# Side-chain substitutions in a minibinder against cytochrome c oxidase assembly factor 6

The surface that the binder covers on cytochrome c oxidase assembly factor 6, from Mortierellaceae, is largely helical. At one end, arginines lie among aromatic side chains; from there a long helix extends, mixing leucines and a methionine with polar and charged residues.

Target sequence: MTATAGNDEVKHPSRADRQNCWKVRDAYFECLNSNNIVDPSKPEAASVCQDLRSLYENGCMKSWVDYFNKRRVLEVEQKELLERMRAQHKAVEERAAAAAEAAKTKESA

The binder is a helical protein of 88 residues. Its first helix runs along the long target helix, while the following loop and second helix meet the arginine-rich, aromatic end.

Starting binder sequence: SKEEKLLKAKALIDLASFKLLDKLPSPEAPKVLMKFDANLEKAKSLEEIKKVLEDFLEKMLAIDDLSEDEKDKVKKFVEKAKEYLKKQ

Predicted structure:
């Protein structure tokens, strides 16, 4: 009995359902980008892109909507973290270069 | 520092996995990636991240409806992530 429950009776999304979900997600998120909004769960998101939001939330499984909303916020946070680390590393390099140059001046004197 | 290397690795690998998911039209892939994201967040060392990546690869390759090309994308993601970890 390898043909288990089949779960075709449970509405599992097809590849087409997933592709449609990605399409409506991208349209909604692009609208949020244009309105300079990151987090769909914030009150300021409720007053913009309402038609696209409805298409997105109806075109995707609830678990996918929850994941993509969380992923959108996390993506911004991770990009900001990496940028802060890059800026900090650059500042350390600049201080080290200045210290090395100062040390050369003292050795010559 | 070790903590900065860990946070940086997680950030880079997370961002890469988001791009990977968008290329995988399989309806089963998001569930595996949700677990991967959770396990990656919990990892406490670069070695633990490597184990999370290996488990992710195993589970992704077990998805029946991925094409060989799609499986190759997963393999390349994991290889690139492992190479990054090795250099740290």
């Amino acid at each position: 009995m390898t043909a288990t429950a089949g779960n075709d009776e449970v509405k599992h999304p097809s590849r087409a359902d997933r592709q449609n979900c990605w399409k409506v997600r991208d349209a909604y998120f692009e609208c949020l980008n244009s309105n300079n909004i990151v987090d769909p769960s914030k009150p300021e998101a409720a007053s913009v892109c309402q038609d696209l939001r409805s298409l997105y939330e109806n075109g995707c499984m609830k678990s996918w909507v929850d994941y993509f909303n969380k992923r959108r916020v996390l993506e911004v946070e991770q990009k900001e973290l990496l940028e802060r680390m890059r800026a900090q590393h650059k500042a350390v390099e600049e201080r080290a270069a200045a210290a090395a140059e100062a040390a050369k001046t003292k050795e010559s004197a | 520092s070790k903590e900065e290397k860990l946070l940086k690795a997680k950030a880079l690998i997370d961002l890469a996995s988001f791009k990977l998911l968008d290329k995988l039209p399989s309806p089963e892939a998001p569930k595996v990636l949700m677990k991967f994201d959770a396990n990656l967040e919990k990892a406490k060392s670069l070695e633990e991240i490597k184990k999370v990546l290996e488990d992710f690869l195993e589970k992704m390759l077990a998805i029946d409806d991925l094409s060989e090309d799609e499986k190759d994308k997963v393999k390349k993601f994991v290889e690139k992530a492992k190479e990054y970890l090795k250099k740290q």

All structures and effects on binding described here are computed, so they are plausible estimates rather than measurements. Each variant is made from and compared with the working design, the best sequence up to that point. Substitutions always refer to the binder.

(1) F18→I + L21→K is predicted to weaken binding greatly. In the first helix, binder F18 lies against target R71, L74 and E75, and isoleucine gives up both L74 and a backbone hydrogen bond to R71. Lysine at position 21 hydrogen-bonds to target Y67 but loses the leucine's contacts with target W22 and R18. Reduced nonpolar coverage is a likely cause, though the substitutions cannot be judged separately. The starting sequence remains the working design.

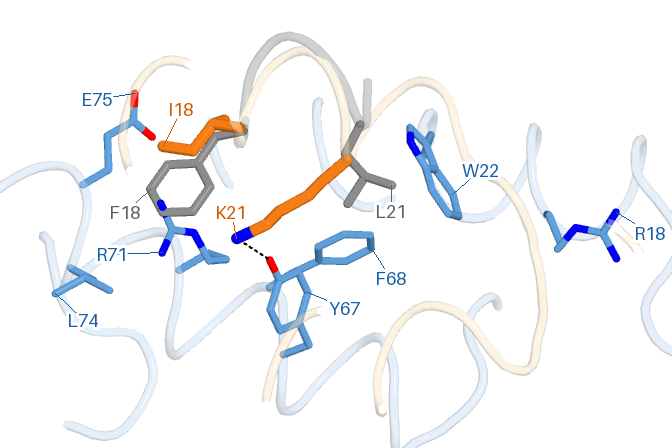
L21→K and F18→I, with old side chains in gray, new ones in orange and target residues, including W22, Y67, R71 and L74, in blue. In every panel, a dashed line is a polar contact in that particular model; the description keeps to bonds found in a majority of the models.

(2) A11→I comes out behind in the prediction. The alanine, in the first helix, sits against target Q78 and L82. Isoleucine additionally reaches target L81, but binder K8 loses its hold on target L82 and M85. A branched side chain may be too bulky where the helices approach closely, and alanine is kept.

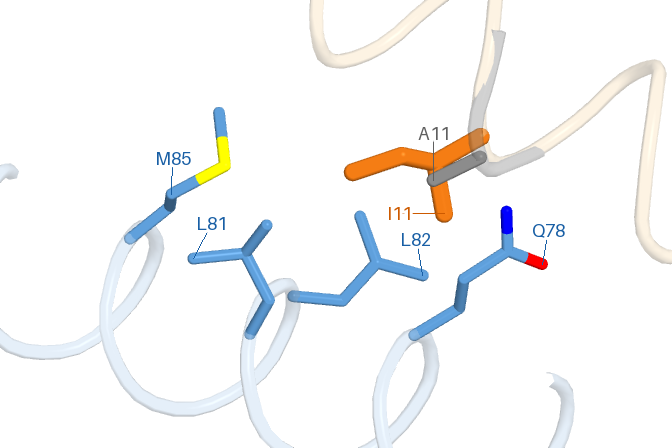
A11→I beside target Q78, L81, L82 and M85.

(3) With D22→Y + P30→E + E70→W, predicted affinity decreases sharply. Originally, binder D22 forms salt bridges with target R25 and R71, binder P30 rests on target W64, and binder E70 pairs with target R15. The variant cannot be placed reliably on the target, so disruption of these interactions is only a presumed explanation.

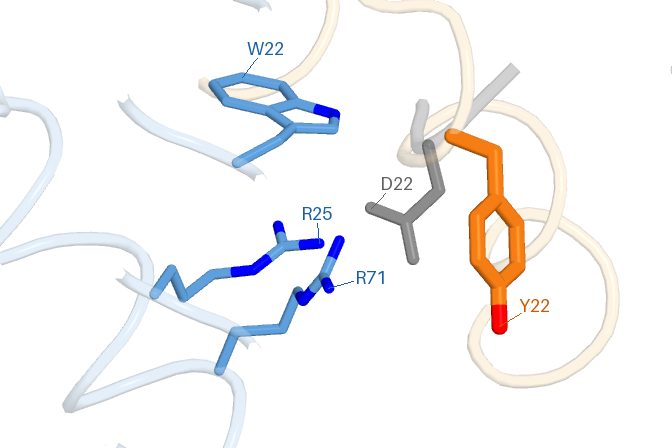
D22→Y superimposed on the earlier design's pose, with target W22, R25 and R71.

(4) D14→M + A38→D is predicted to strengthen binding. In the first helix, methionine trades a hydrogen bond with target Q78 for packing against target L74 and Q78. In the second, position 38 previously has no stable contact and now forms a salt bridge with target K70. Either the added nonpolar contact or the charge pair could outweigh the contacts lost at binder K8 and L21. Both substitutions enter the working design.

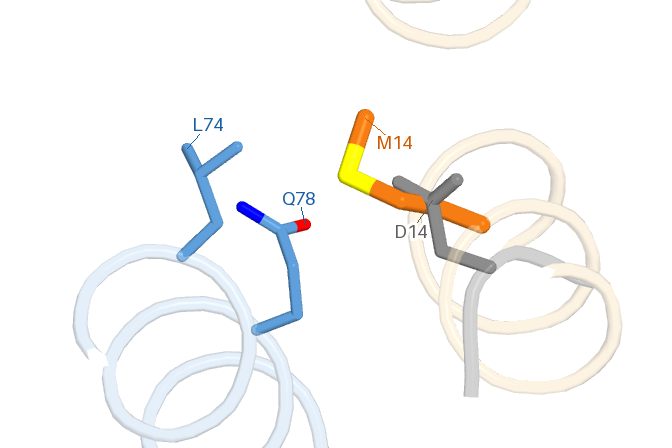
D14→M with target L74 and Q78.

(5) L7→W + L21→Q + D22→Q is expected to reduce affinity substantially. The replaced leucines contact target M85 and Y67, respectively, and the aspartate pairs with target R25 and R71. No dependable arrangement emerges for the new complex. Glutamine cannot form the aspartate's salt bridges, but any of the three changes could contribute, and none is retained.

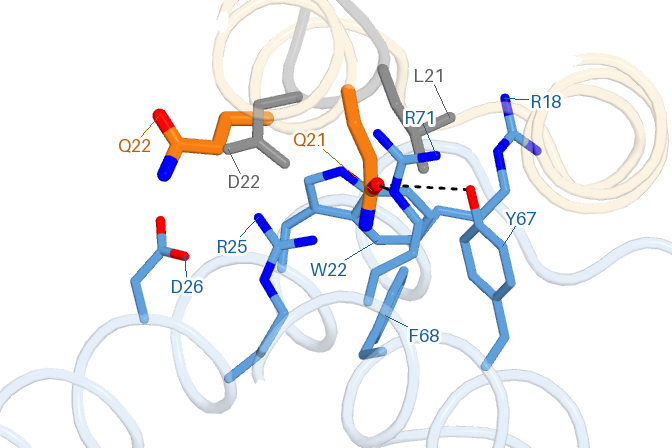
L21→Q and D22→Q near target W22, R25, Y67 and R71.

(6) S26→Y is predicted to be tolerated, with no clear gain. The loop serine only grazes target R18, whereas tyrosine lies against target R15 and R18. Elsewhere, the salt bridge from binder D38 to target K70 and the hydrogen bond from binder D65 to target R15 disappear. Gains and losses may cancel, and serine stays.

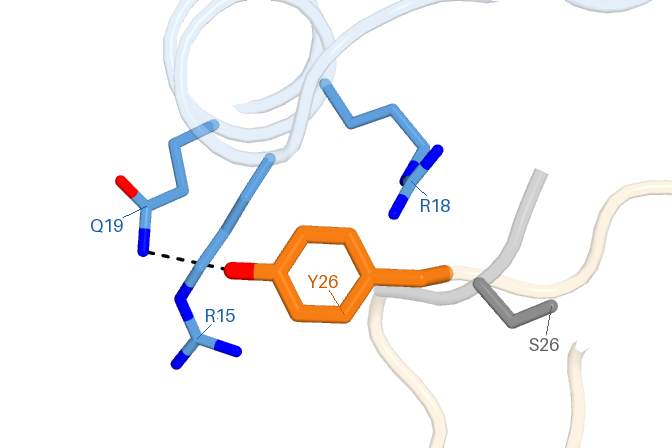
S26→Y alongside target R15, R18 and Q19.

(7) L15→Y + F18→R is predicted to weaken binding. Binder L15 fits against target E75, Q78 and K79, while tyrosine merely brushes target R71. Arginine at position 18 forms a salt bridge with target E75 but gives up the phenylalanine's contacts with target R71 and L74. The binder shifts, and its D22 no longer pairs with target R71. The new charge pair apparently fails to compensate.

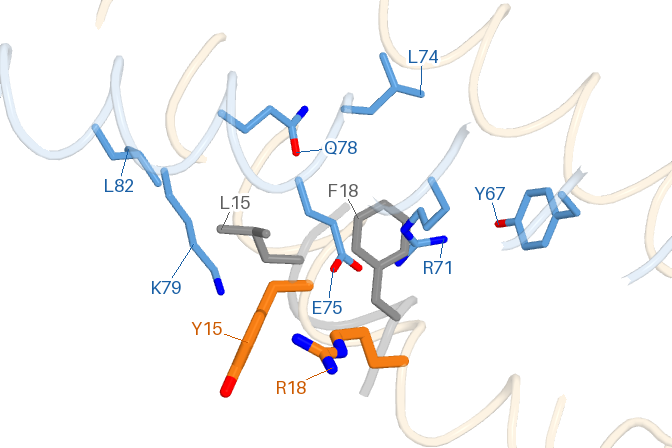
F18→R and L15→Y with target R71, L74, E75, Q78 and K79.

(8) Predicted affinity increases with D37→E. This second-helix residue keeps its hydrogen bond to target Y67 and, being longer by a methylene group, also packs against it. That closer fit may explain the gain, which comes despite loss of the salt bridge between binder D38 and target K70. The working design now carries E37.

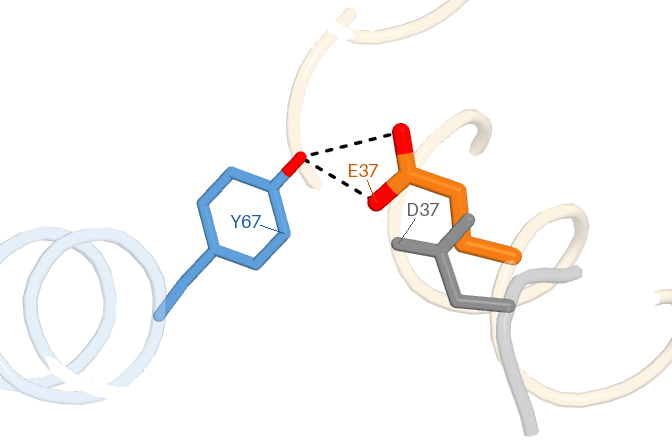
D37→E next to target Y67.

(9) K8→L + L24→F + P30→T is predicted to be severely damaging. Contact fades between position 8 and target M85, and between position 30 and target W64. In the loop, phenylalanine finds no lasting partner, whereas leucine makes a backbone hydrogen bond to target R18. The interface appears to loosen in several places, and the variant is set aside.

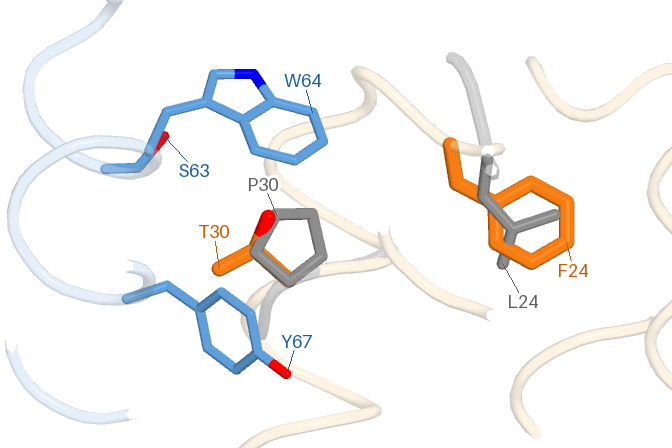
P30→T and L24→F, with the old binder superimposed on the new pose, near target S63, W64 and Y67.

(10) K8→M + D22→Q comes out far behind in the prediction. Methionine preserves the lysine's contact with target M85, but glutamine makes only marginal contact with target R25 and R71, the aspartate's salt-bridge partners. Loss of the negative charge is the likelier cause, although an effect at position 8 cannot be excluded.

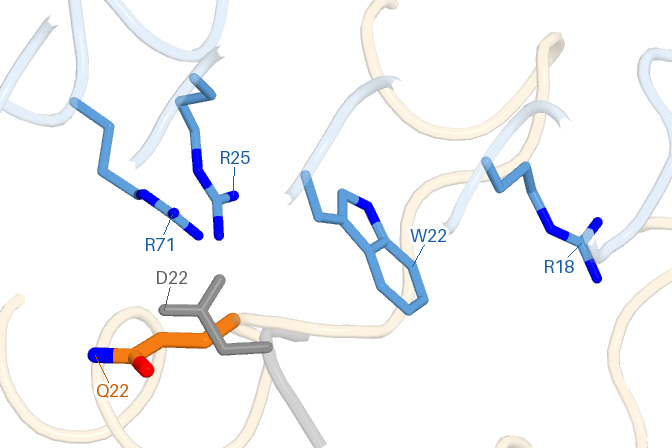
D22→Q among target R18, W22, R25 and R71.

(11) K23→I + E28→Q + P30→Y is expected to reduce affinity greatly. Positions 23 and 28 have little contact with the target before or after. At position 30, tyrosine lies on target S63 and Y67 instead of W64. Proline may suit this site because its compact ring fits against tryptophan and is well accommodated near the start of a helix, but its role is not isolated here.

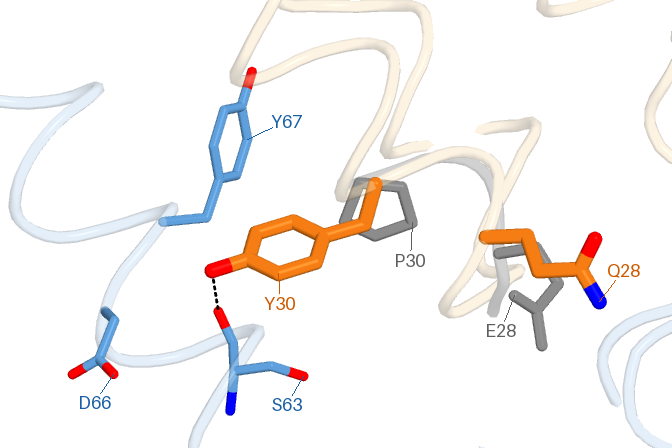
P30→Y and E28→Q, with the old binder overlaid on the new pose, beside target S63, D66 and Y67.

(12) L21→A + P25→D + E37→D is predicted to be advantageous. Alanine keeps contact with target Y67 but releases target W22. The loop aspartate lies against target R18, which proline scarcely reaches, and position 37, an aspartate again, moves from target Y67 to L74. Binder P27 gains target M61 and S63, and binder A29 gains target W64, while binder D65 and E70 let go of target R15. The loop and second helix may thus settle more closely around target W64. All three substitutions pass into the working design, with their individual effects unresolved.

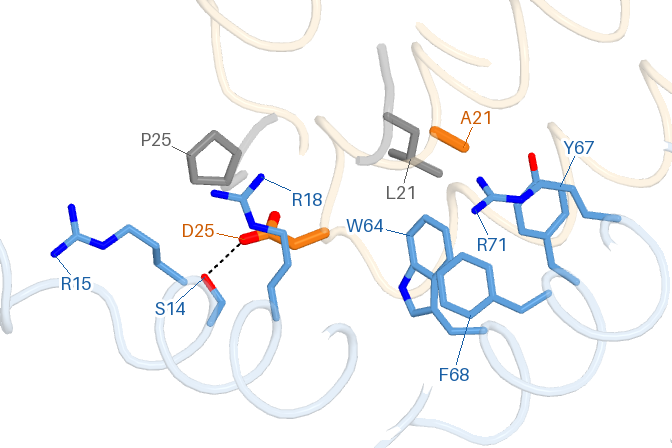
L21→A and P25→D with target R15, R18, W64 and Y67.

(13) E4→K leaves predicted affinity essentially unchanged. Near the binder's amino terminus, glutamate rests against target M85, whereas lysine only skims target M85 and Q88. Tolerance of a charge reversal suggests that this peripheral contact contributes little. The working design keeps E4.

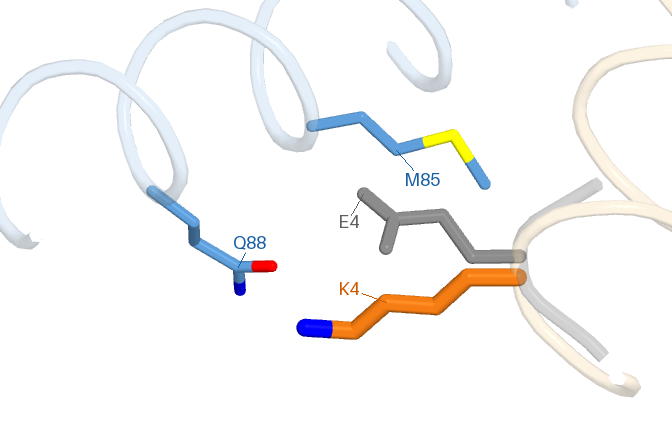
E4→K near target M85 and Q88.

(14) E4→S + D25→P + L33→A comes out about level in the prediction. Serine largely loses target M85, proline maintains the contact with target R18, and alanine in the second helix keeps target Y67 but not W64. Unless opposing effects cancel, none of the replaced side chains is essential. The working design is unchanged.

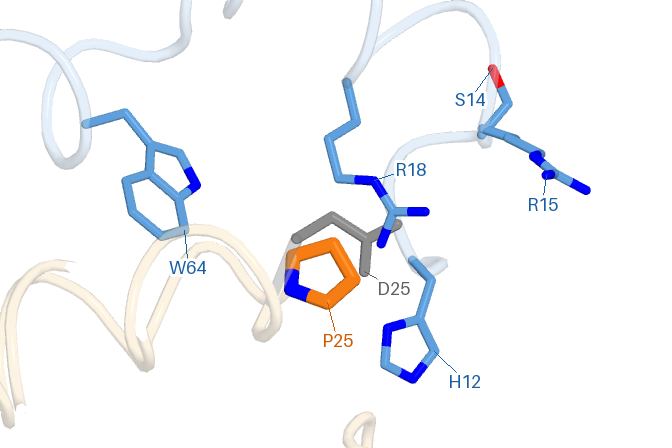
D25→P beside target R15, R18 and W64.

(15) With K8→E + A21→L + P30→Q, predicted affinity decreases markedly. Positions 8 and 21 still contact target M85 and Y67, respectively. Glutamine at position 30 touches target W22 and W64, where proline spans target S63, W64 and Y67, and binder P27 and A29 lose the contacts gained in variant 12. New salt bridges to target R15 and K70 seem unable to offset the poorer fit around the loop.

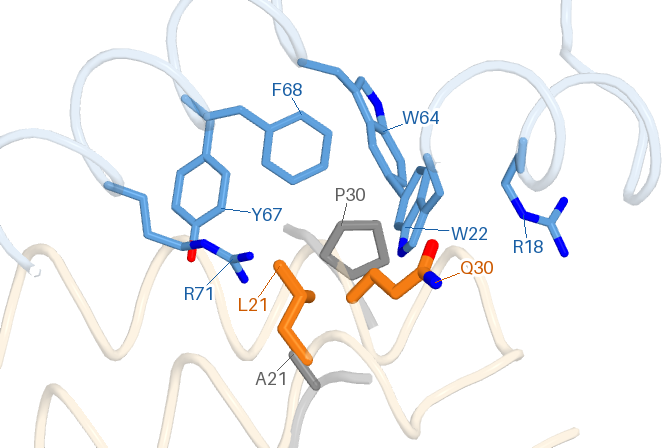
P30→Q and A21→L, with the old binder placed on the new pose, among target W22, W64 and Y67.

(16) A11→D + D22→E + D37→P is predicted to be damaging. Glutamate retains the salt bridges to target R25 and R71, and proline retains contact with target L74. Aspartate at position 11, however, loses target L82 and hardly reaches Q78, while binder M14 and L15 lose part of their packing. A charge at this close approach may disturb the first helix, and proline could also strain the second. The variant is not carried forward.

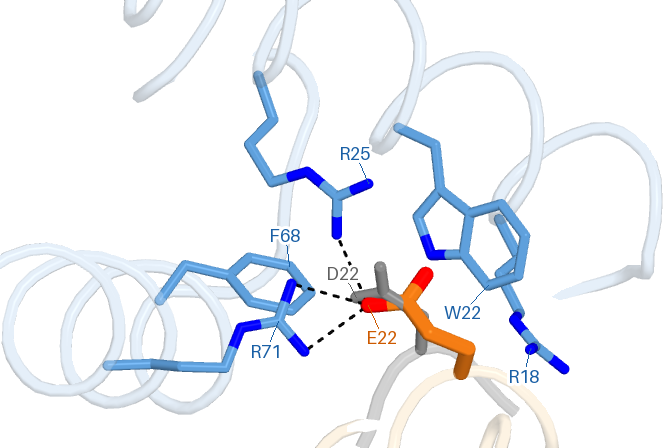
D22→E with target R18, W22, R25 and R71.

(17) D22→F is predicted to weaken binding severely. Aspartate lies against target W22 and pairs with target R25 and R71, whereas phenylalanine only rests on R71. This single substitution isolates position 22 and supports the inference that the arginines favor a negatively charged partner.

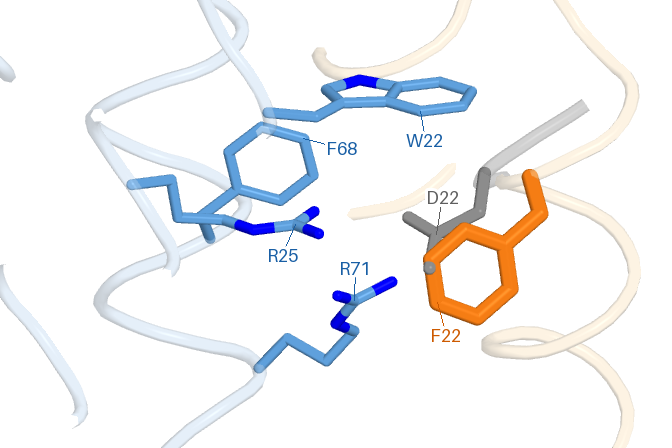
D22→F among target W22, R25, F68 and R71.

The best design overall is variant 12, which comes out far ahead of the start in the prediction and has a confidently modelled interface. Its net changes are D14→M + L21→A + P25→D + A38→D.

Final binder sequence: SKEEKLLKAKALIMLASFKLADKLDSPEAPKVLMKFDDNLEKAKSLEEIKKVLEDFLEKMLAIDDLSEDEKDKVKKFVEKAKEYLKKQ

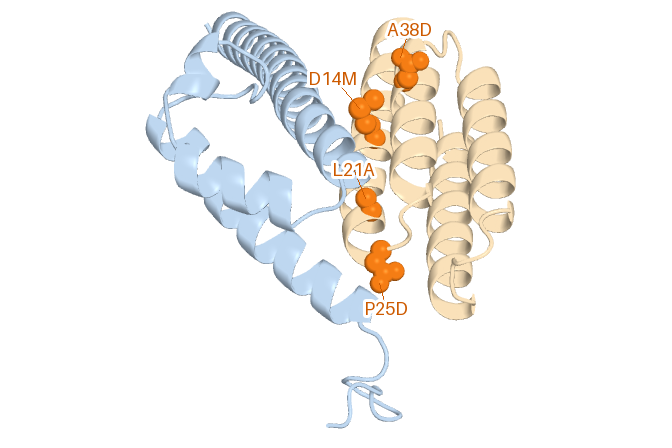
The whole final complex, with the target in pale blue, the binder in pale orange and side chains that differ from the start as orange spheres.

Against this target, the predictions most clearly favor an acidic residue at binder position 22, facing target R25 and R71. Every variant that removes this charge falls far behind; glutamate keeps the salt bridges but appears only in an unfavorable combination. Along target R71 to L82, the favored binder face is nonpolar, with a small A11 followed by M14, L15 and an aromatic F18. Around target S63, W64 and Y67, the predictions favor close packing by binder A21, P27, A29 and P30. Position 37 accommodates either acidic residue depending on its surroundings, while positions 4, 25, 26 and 33 appear more permissive.

The changes to avoid are neutralizing binder position 22, adding bulk or charge at position 11, and replacing F18 or P30, although the evidence on these last two residues, and on charge at position 11, comes only from combined substitutions. Additional contacts do not reliably raise predicted affinity when they come at the expense of existing packing.